Q: The target is host attachment protein from Marinobacter, possibly a single domain of it: MDKTWIVVADSAHARILATTQRVNTPAEIASLEHPESRMKQSELVSDKPGQTNDRMGVAQNQMEEPDYRGQEQEDFASTIIEKLEEGRQQGRFDSLVLVAAPNFLGILRNSLSKPLSKMVTQSLDKNLVTHDEESIRKHLFH

The starting minibinder is: PSLRERVRRAYEELAEYARREGYRFEANPPFNPEAEDPGAKHVVFEISGDLDERALRLFRRFVELYRRLRAELARAQ

Modelled complex:
Amino acid sequence: MDKTWIVVADSAHARILATTQRVNTPAEIASLEHPESRMKQSELVSDKPGQTNDRMGVAQNQMEEPDYRGQEQEDFASTIIEKLEEGRQQGRFDSLVLVAAPNFLGILRNSLSKPLSKMVTQSLDKNLVTHDEESIRKHLFH
Amino acid sequence: PSLRERVRRAYEELAEYARREGYRFEANPPFNPEAEDPGAKHVVFEISGDLDERALRLFRRFVELYRRLRAELARAQ
């Protein structure tokens, strides 16, 4: 097979695995981490209950979340796309596989440049970030 | 050893091995285990070259420990 990069991601972590053969376990060569936002994150963190003060924003976490999470996901997707574009320009892969849960997969696909989009040969709408590389291979290449 | 110390040891072992074997190991922004937030919203780790099995194991180990440390720091905030 052509040089292939497999992106396995969710909204917090992305792994780039490289392979040249379907039967071989792909190798993780890059890790992109989206740490929880530090800006107002302590006020928005899901672990912090809002039972003590409505004005501190914790009660808002119990009702409807602001759209900060959507913007953070788009920002993280942009970081992933920048890494993919760098690799494309360096000739590090000829084919691209995308693996992410449906919502984040949609964000990734909408963020791809035209050249990158043309390189996508497969997509899988599952969150496999915590899976080992052989399990990822089996999900993709049977 | 503490999770922070385990991350530091894993980073140093990986970096030393990569330097010795001529592999390229990068962290963007530069890695600092004492910094809670190096001023960047995202961090990218990458290893490249004609990687052998040990390089891949060291990279995986470092990334796994780093993810655990970040999760722990996020809960403490």

A: All structures and outcomes here come from computational predictions of the interface, not from measurements.

Q: What happens to binding of the target when the binder carries Y66F?

A: Binding probably stays level. Either ring, on the binder's second helix, rests against target Glu33, so the hydroxyl seems dispensable. Tyr66 stays.

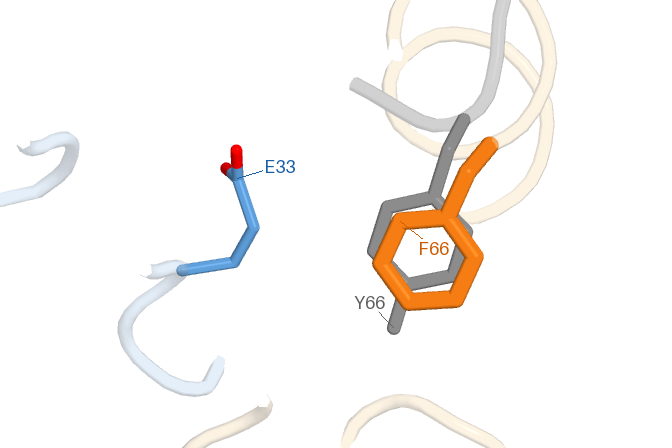
Y66F beside target Glu33, with the old side chain gray, the new one orange and target residues blue. Dashes in these pictures mark polar contacts in a single prediction; the discussion ignores those that don't recur across predictions.

Q: Tell me whether F59M affects how the binder binds the target.

A: It seems to: predicted binding weakens greatly. Phe59, on the same helix, lies across target strand residues Glu28, Ile29 and Ala30. Methionine reaches only Ala30, suggesting that a flexible chain cannot replace the broad ring.

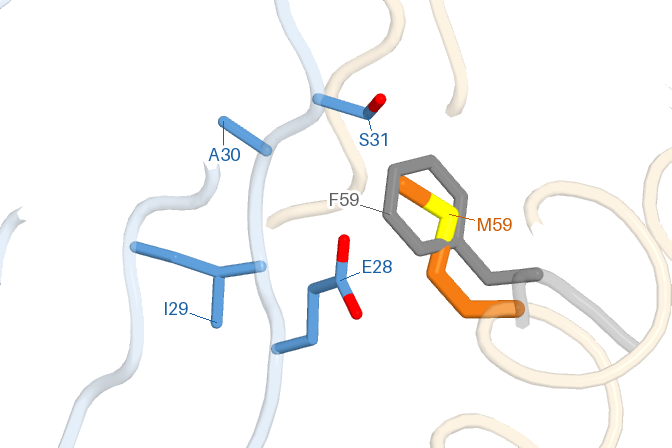
F59M with target Glu28, Ile29, Ala30 and Ser31.

Q: Comment on whether R60H favours or disfavours binding.

A: It disfavours predicted binding. The binder's helical Arg60 forms a salt bridge with target Glu133. Histidine, shorter and mostly uncharged, offers a hydrogen bond instead, probably a poorer match for the carboxylate.

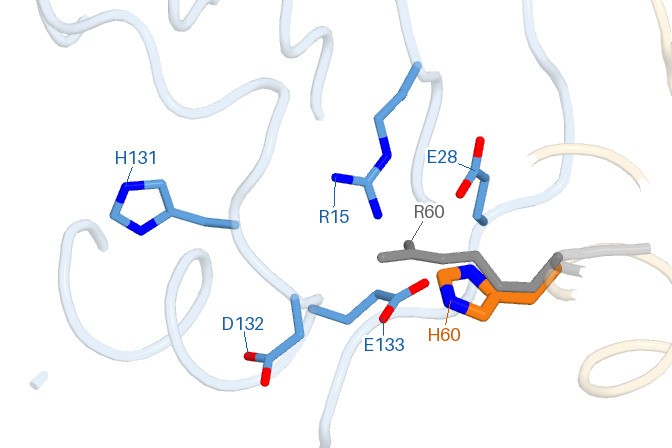
R60H near target Arg15, Glu28 and Glu133.

Q: Does F59I confer improved recognition of the target?

A: No, predicted recognition worsens sharply, and the binder has no reliable placement. Like methionine, isoleucine is hydrophobic but lacks the flat face that seems to suit target Glu28 through Ala30.

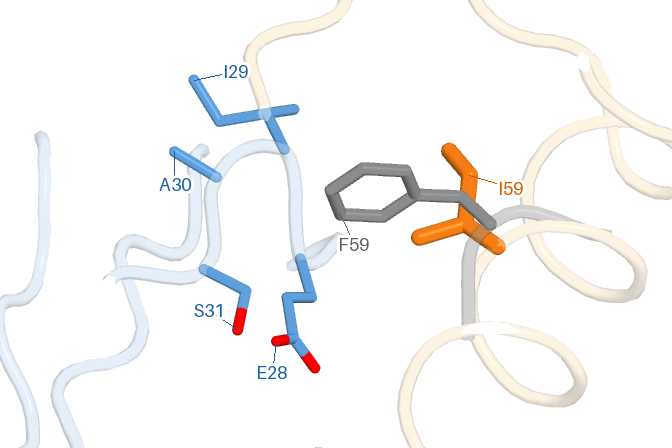
F59I laid onto the earlier pose, by target Glu28 through Ser31.

Q: Is K41N+V43E+E46N deleterious to binding?

A: Yes, severely so in the prediction, which yields no dependable complex. The binder's loop residue Lys41 had a salt bridge to target Asp75. On the binder's second strand, Val43 paired its backbone with target Glu33, and Glu46 bridged to target Lys83 and Arg92. Losing those charges may matter, but no single mutation can be blamed.

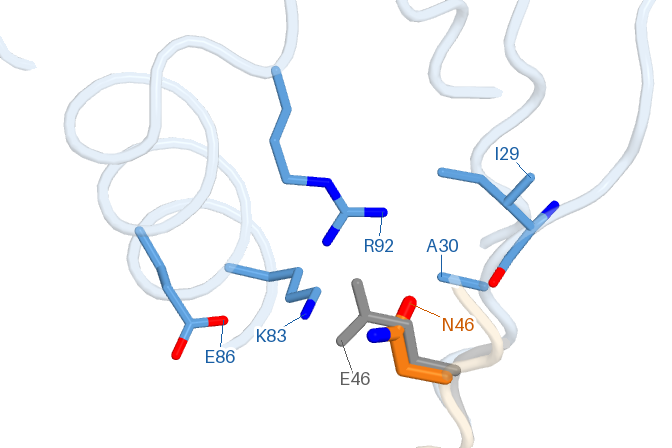
E46N laid onto the earlier pose, near target Lys83, Glu86 and Arg92.

Q: What happens to binding with K41M alone?

A: It probably deteriorates greatly, leaving the binder's position uncertain. Lysine touched target His34 and paired with Asp75. Methionine has similar length but no charge, so that pairing may matter in this starting loop.

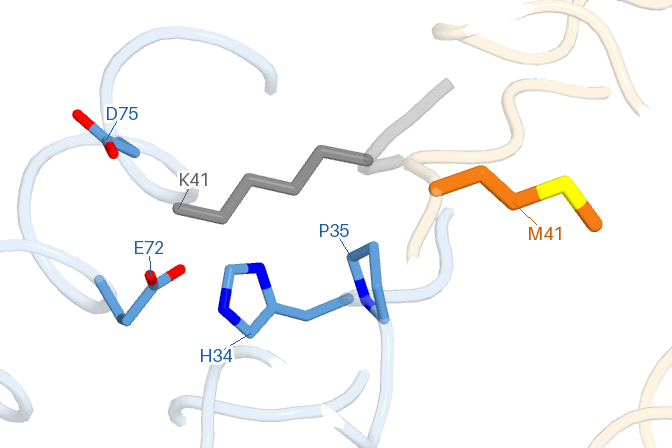
K41M near target His34, Pro35, Glu72 and Asp75.

Q: Tell me whether R60M affects binding.

A: It seems to: predicted binding weakens. Methionine touches target Glu28 and Glu133 but cannot form the salt bridge. As with histidine, the missing positive charge is the likely cost.

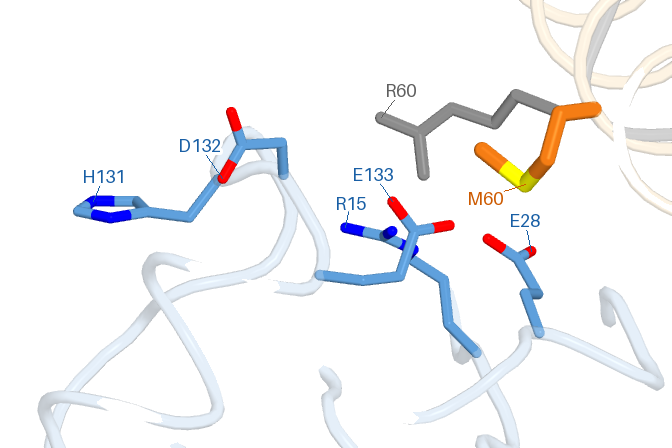
R60M near target Arg15, Glu28 and Glu133.

Q: Does V63K favour or disfavour binding?

A: It disfavours binding in the model. Val63, on the binder's second helix, sits against target Ser31. Lysine instead forms a salt bridge with target Glu33, and the binder docks differently. The new charge pair apparently does not repay that rearrangement.

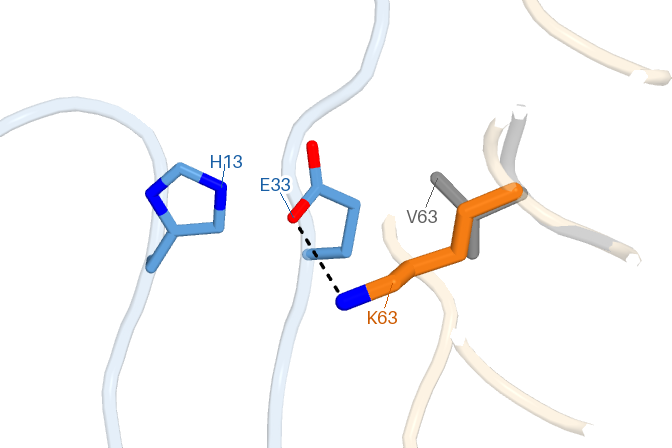
V63K near target His13 and Glu33, with the old binder laid onto the new pose.

Q: Does H42L confer improved recognition?

A: Yes, predicted recognition improves greatly. The binder's loop residue His42 touched target His34, Asp75, Phe76 and Thr79, hydrogen bonding to His34 and Thr79. Leucine gives up those bonds and the Asp75 contact but nestles against the other three, while binder Arg67 leaves target His13. A nonpolar side chain may better suit the surface around Phe76. This becomes the best design so far.

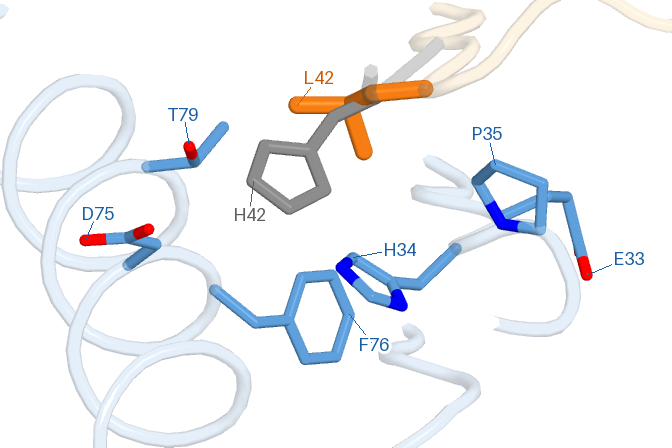
H42L among target His34, Asp75, Phe76 and Thr79.

Q: Is adding V7A+G39R+K41G deleterious?

A: No; it is predicted to be advantageous, and all three are carried forward. Binder position 7, in the first helix, makes no lasting target contact either way. In the loop, Arg39 gains a contact with target Ser37. Lys41 by now only grazes the target, as does glycine, which may explain why lysine can go. Elsewhere, binder Ile47 gains a backbone hydrogen bond to target Arg92, and binder Arg70 shifts from target Pro35 to Glu33. The credit cannot be divided among the mutations.

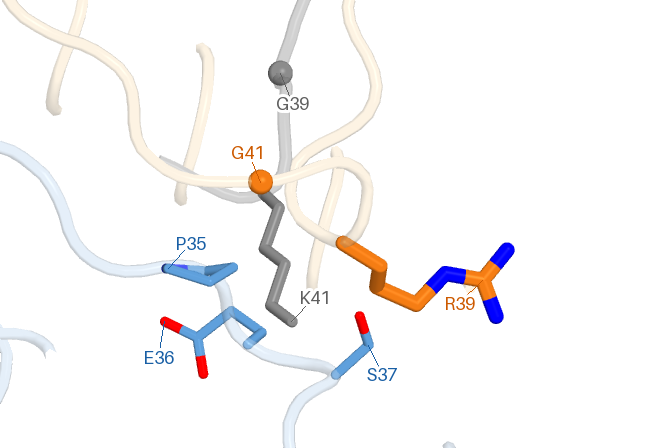
K41G and G39R beside target Pro35, Glu36 and Ser37.

Q: What happens to binding with R39I?

A: It probably deteriorates sharply, and no trustworthy arrangement emerges. Branched isoleucine might strain this binder loop. Losing arginine's touch on target Ser37 hardly explains so large an effect, since the earlier glycine lacked it too.

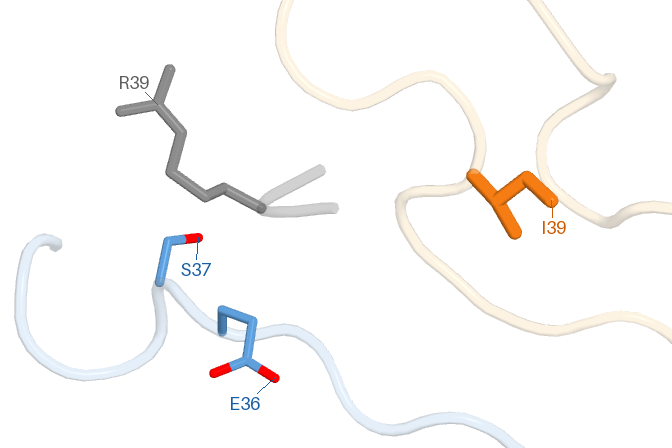
R39I laid onto the earlier pose, by target Glu36 and Ser37.

Q: Tell me whether R67N affects binding.

A: It seems to: modelled binding weakens. From the binder's second helix, Arg67 forms salt bridges with target Glu28 and Glu33 and a hydrogen bond with Ser31. Short, neutral asparagine merely brushes target His13 and Glu33, and binder Tyr66 and Arg70 lose their hold on Glu33. Arginine's network apparently outweighs any repulsion from nearby target Arg15.

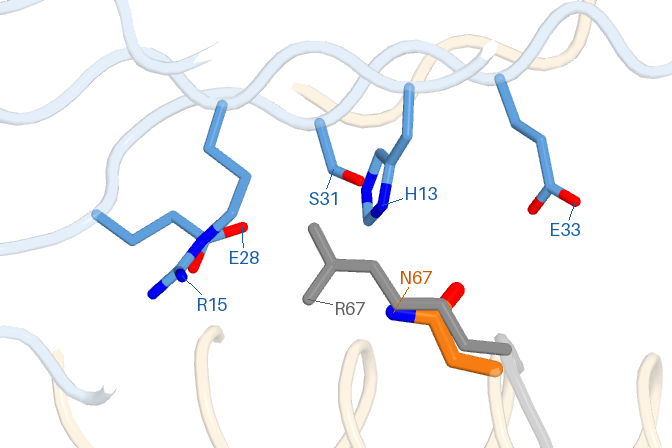
R67N with target His13, Arg15, Glu28, Ser31 and Glu33.

Q: Comment on whether E46P favours or disfavours binding.

A: It strongly disfavours predicted binding, with no credible docking. Binder Glu46 lay against target Ala30 and bridged to Lys83 and Arg92. Proline removes the charge and, lacking a backbone amide hydrogen, may also disrupt the binder's strand.

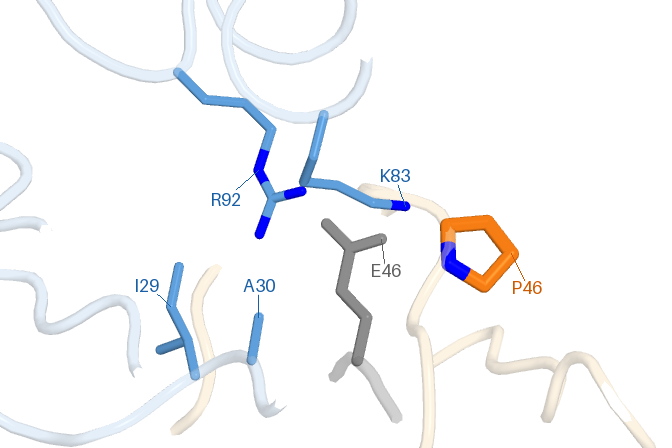
E46P laid onto the earlier pose, near target Ala30, Lys83 and Arg92.

Q: Does R39K+R60Y+Y66L improve recognition?

A: No, predicted recognition worsens greatly, and the binder sits differently. Its Lys39 loses the contact with target Ser37, Tyr60 trades the Glu133 salt bridge for a hydrogen bond to target Ser31, and Leu66 meets target Pro35 instead of Glu33. The lost bridge fits earlier results, but its share is unknown.

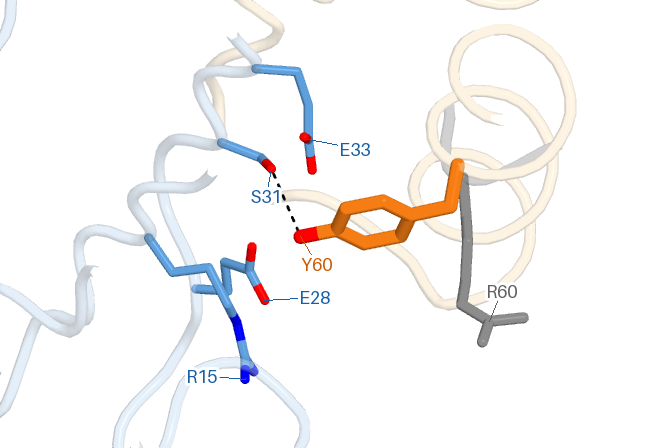
R60Y near target Arg15, Glu28, Ser31 and Glu33, with the old binder laid onto the new pose.

Q: Is V63L deleterious to binding?

A: No; the prediction finds it advantageous. Leucine keeps the contact with target Ser31 and also reaches Glu28, plausibly filling space over the strand without the charge that lysine brought. Although binder Arg39 leaves target Ser37 and binder Tyr66 leaves Glu33, this is now the best design so far.

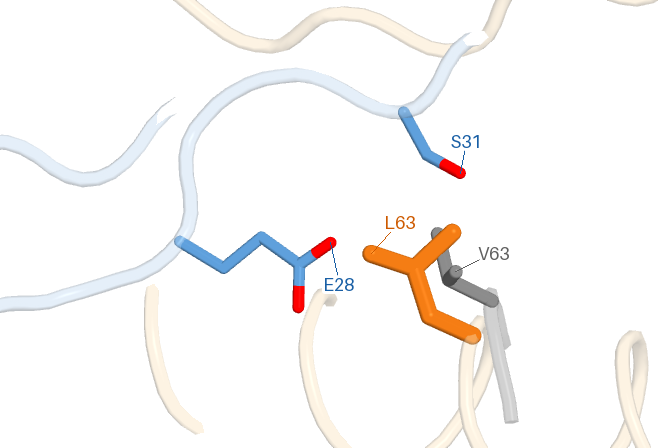
V63L against target Glu28 and Ser31.

Q: What happens when the binder carries R39K+E46S+F59D?

A: Binding probably deteriorates greatly, and the complex cannot be placed with confidence. Binder Arg39 had been touching target Glu36. Serine cannot replace Glu46's salt bridges, and aspartate swaps Phe59's ring for a negative charge near target Glu28. Either is a plausible cause, but neither is isolated.

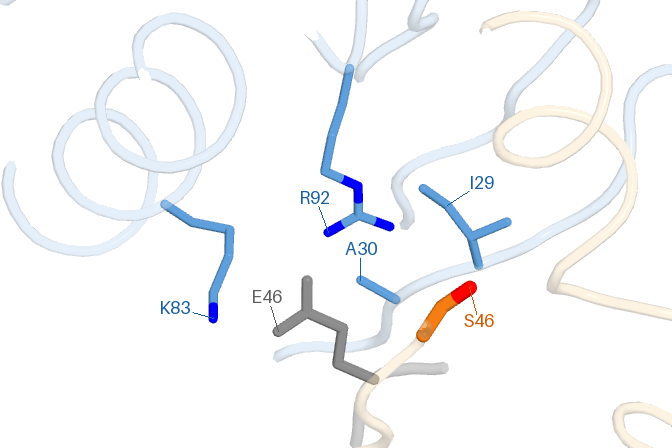
E46S laid onto the earlier pose, near target Ala30, Lys83 and Arg92.

Q: Tell me whether P38H+V43N+S48W affects binding.

A: It seems to: predicted binding weakens. In the binder's loop, His38 loses proline's contact and backbone hydrogen bond with target Glu36, and Arg39 lets go of Glu36 too. On the strand, Asn43 keeps the backbone bond to target Glu33, while Trp48 leans on target Gln90 and Arg92, where serine only skimmed Arg92. Binder Leu42 picks up target Leu32 and His34, and binder Tyr66 regains Glu33. The loop's losses may outweigh these gains, though the mutations cannot be separated.

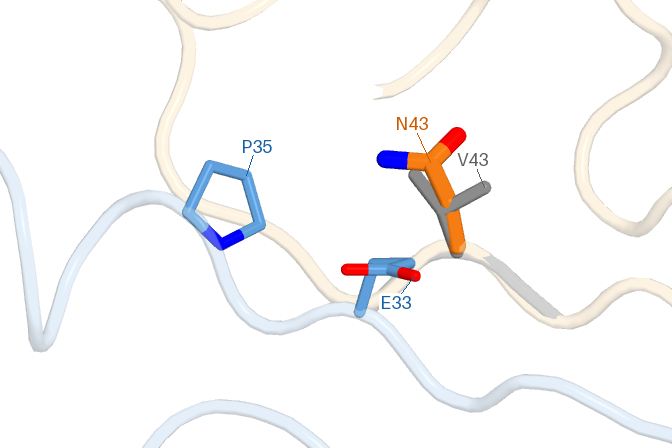
V43N beside target Glu33 and Pro35.

Q: Does R60K favour or disfavour binding?

A: It does neither in the prediction. Lysine keeps the salt bridge to target Glu133, which histidine and methionine lost, so positive charge seems to be what counts. Arg60 stays.

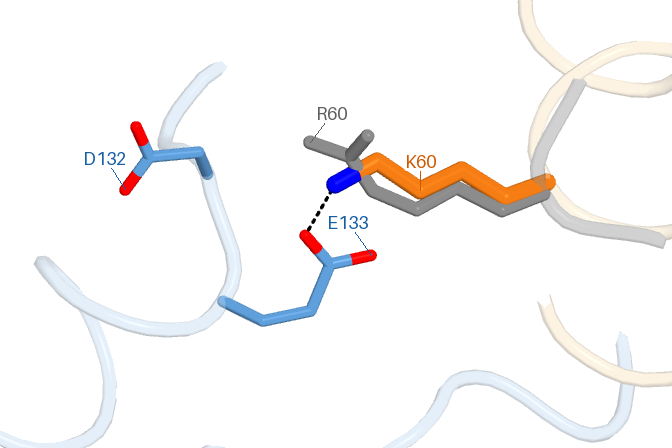
R60K beside target Asp132 and Glu133.

Q: Which design is best overall?

A: The one carrying V7A+G39R+K41G+H42L+V63L, with a confidently modelled interface and far better predicted binding than the start: PSLRERARRAYEELAEYARREGYRFEANPPFNPEAEDPRAGLVVFEISGDLDERALRLFRRFLELYRRLRAELARAQ

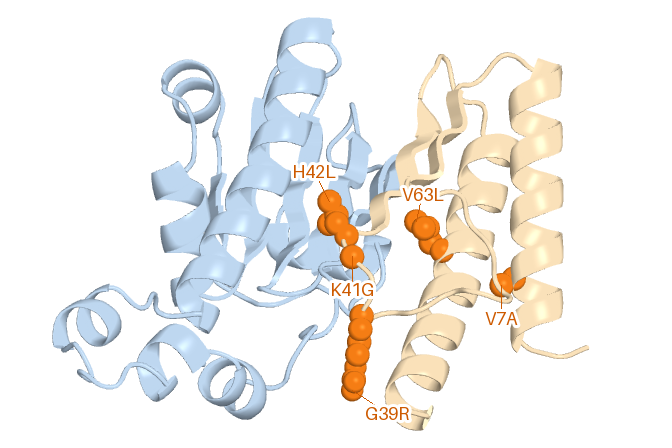
The final complex, target pale blue and binder pale orange, with side chains that differ from the start as orange spheres.

Q: What does this target want from a binder?

A: The predictions favour a strand whose backbone, at binder positions 43, 45 and 47, pairs with target Glu33, Ser31 and Ile29. Beside it they favour nonpolar side chains: Leu42 against target Phe76, the Phe59 ring across target Glu28 through Ala30, and Leu63 over target Glu28 and Ser31.

Complementary charges surround these contacts. The models favour arginine or lysine at binder position 60 for target Glu133, Arg67 for target Glu28 and Glu33, and apparently Glu46 for target Lys83 and Arg92. Binder Arg70 also bridges to target Glu33, while Pro38 and Arg39 hold the loop against target Glu36.

The predictions argue against replacing the ring at binder position 59 with methionine or isoleucine, removing the charge at 60 or 67, and placing proline at 46, lysine at 63 or isoleucine at 39.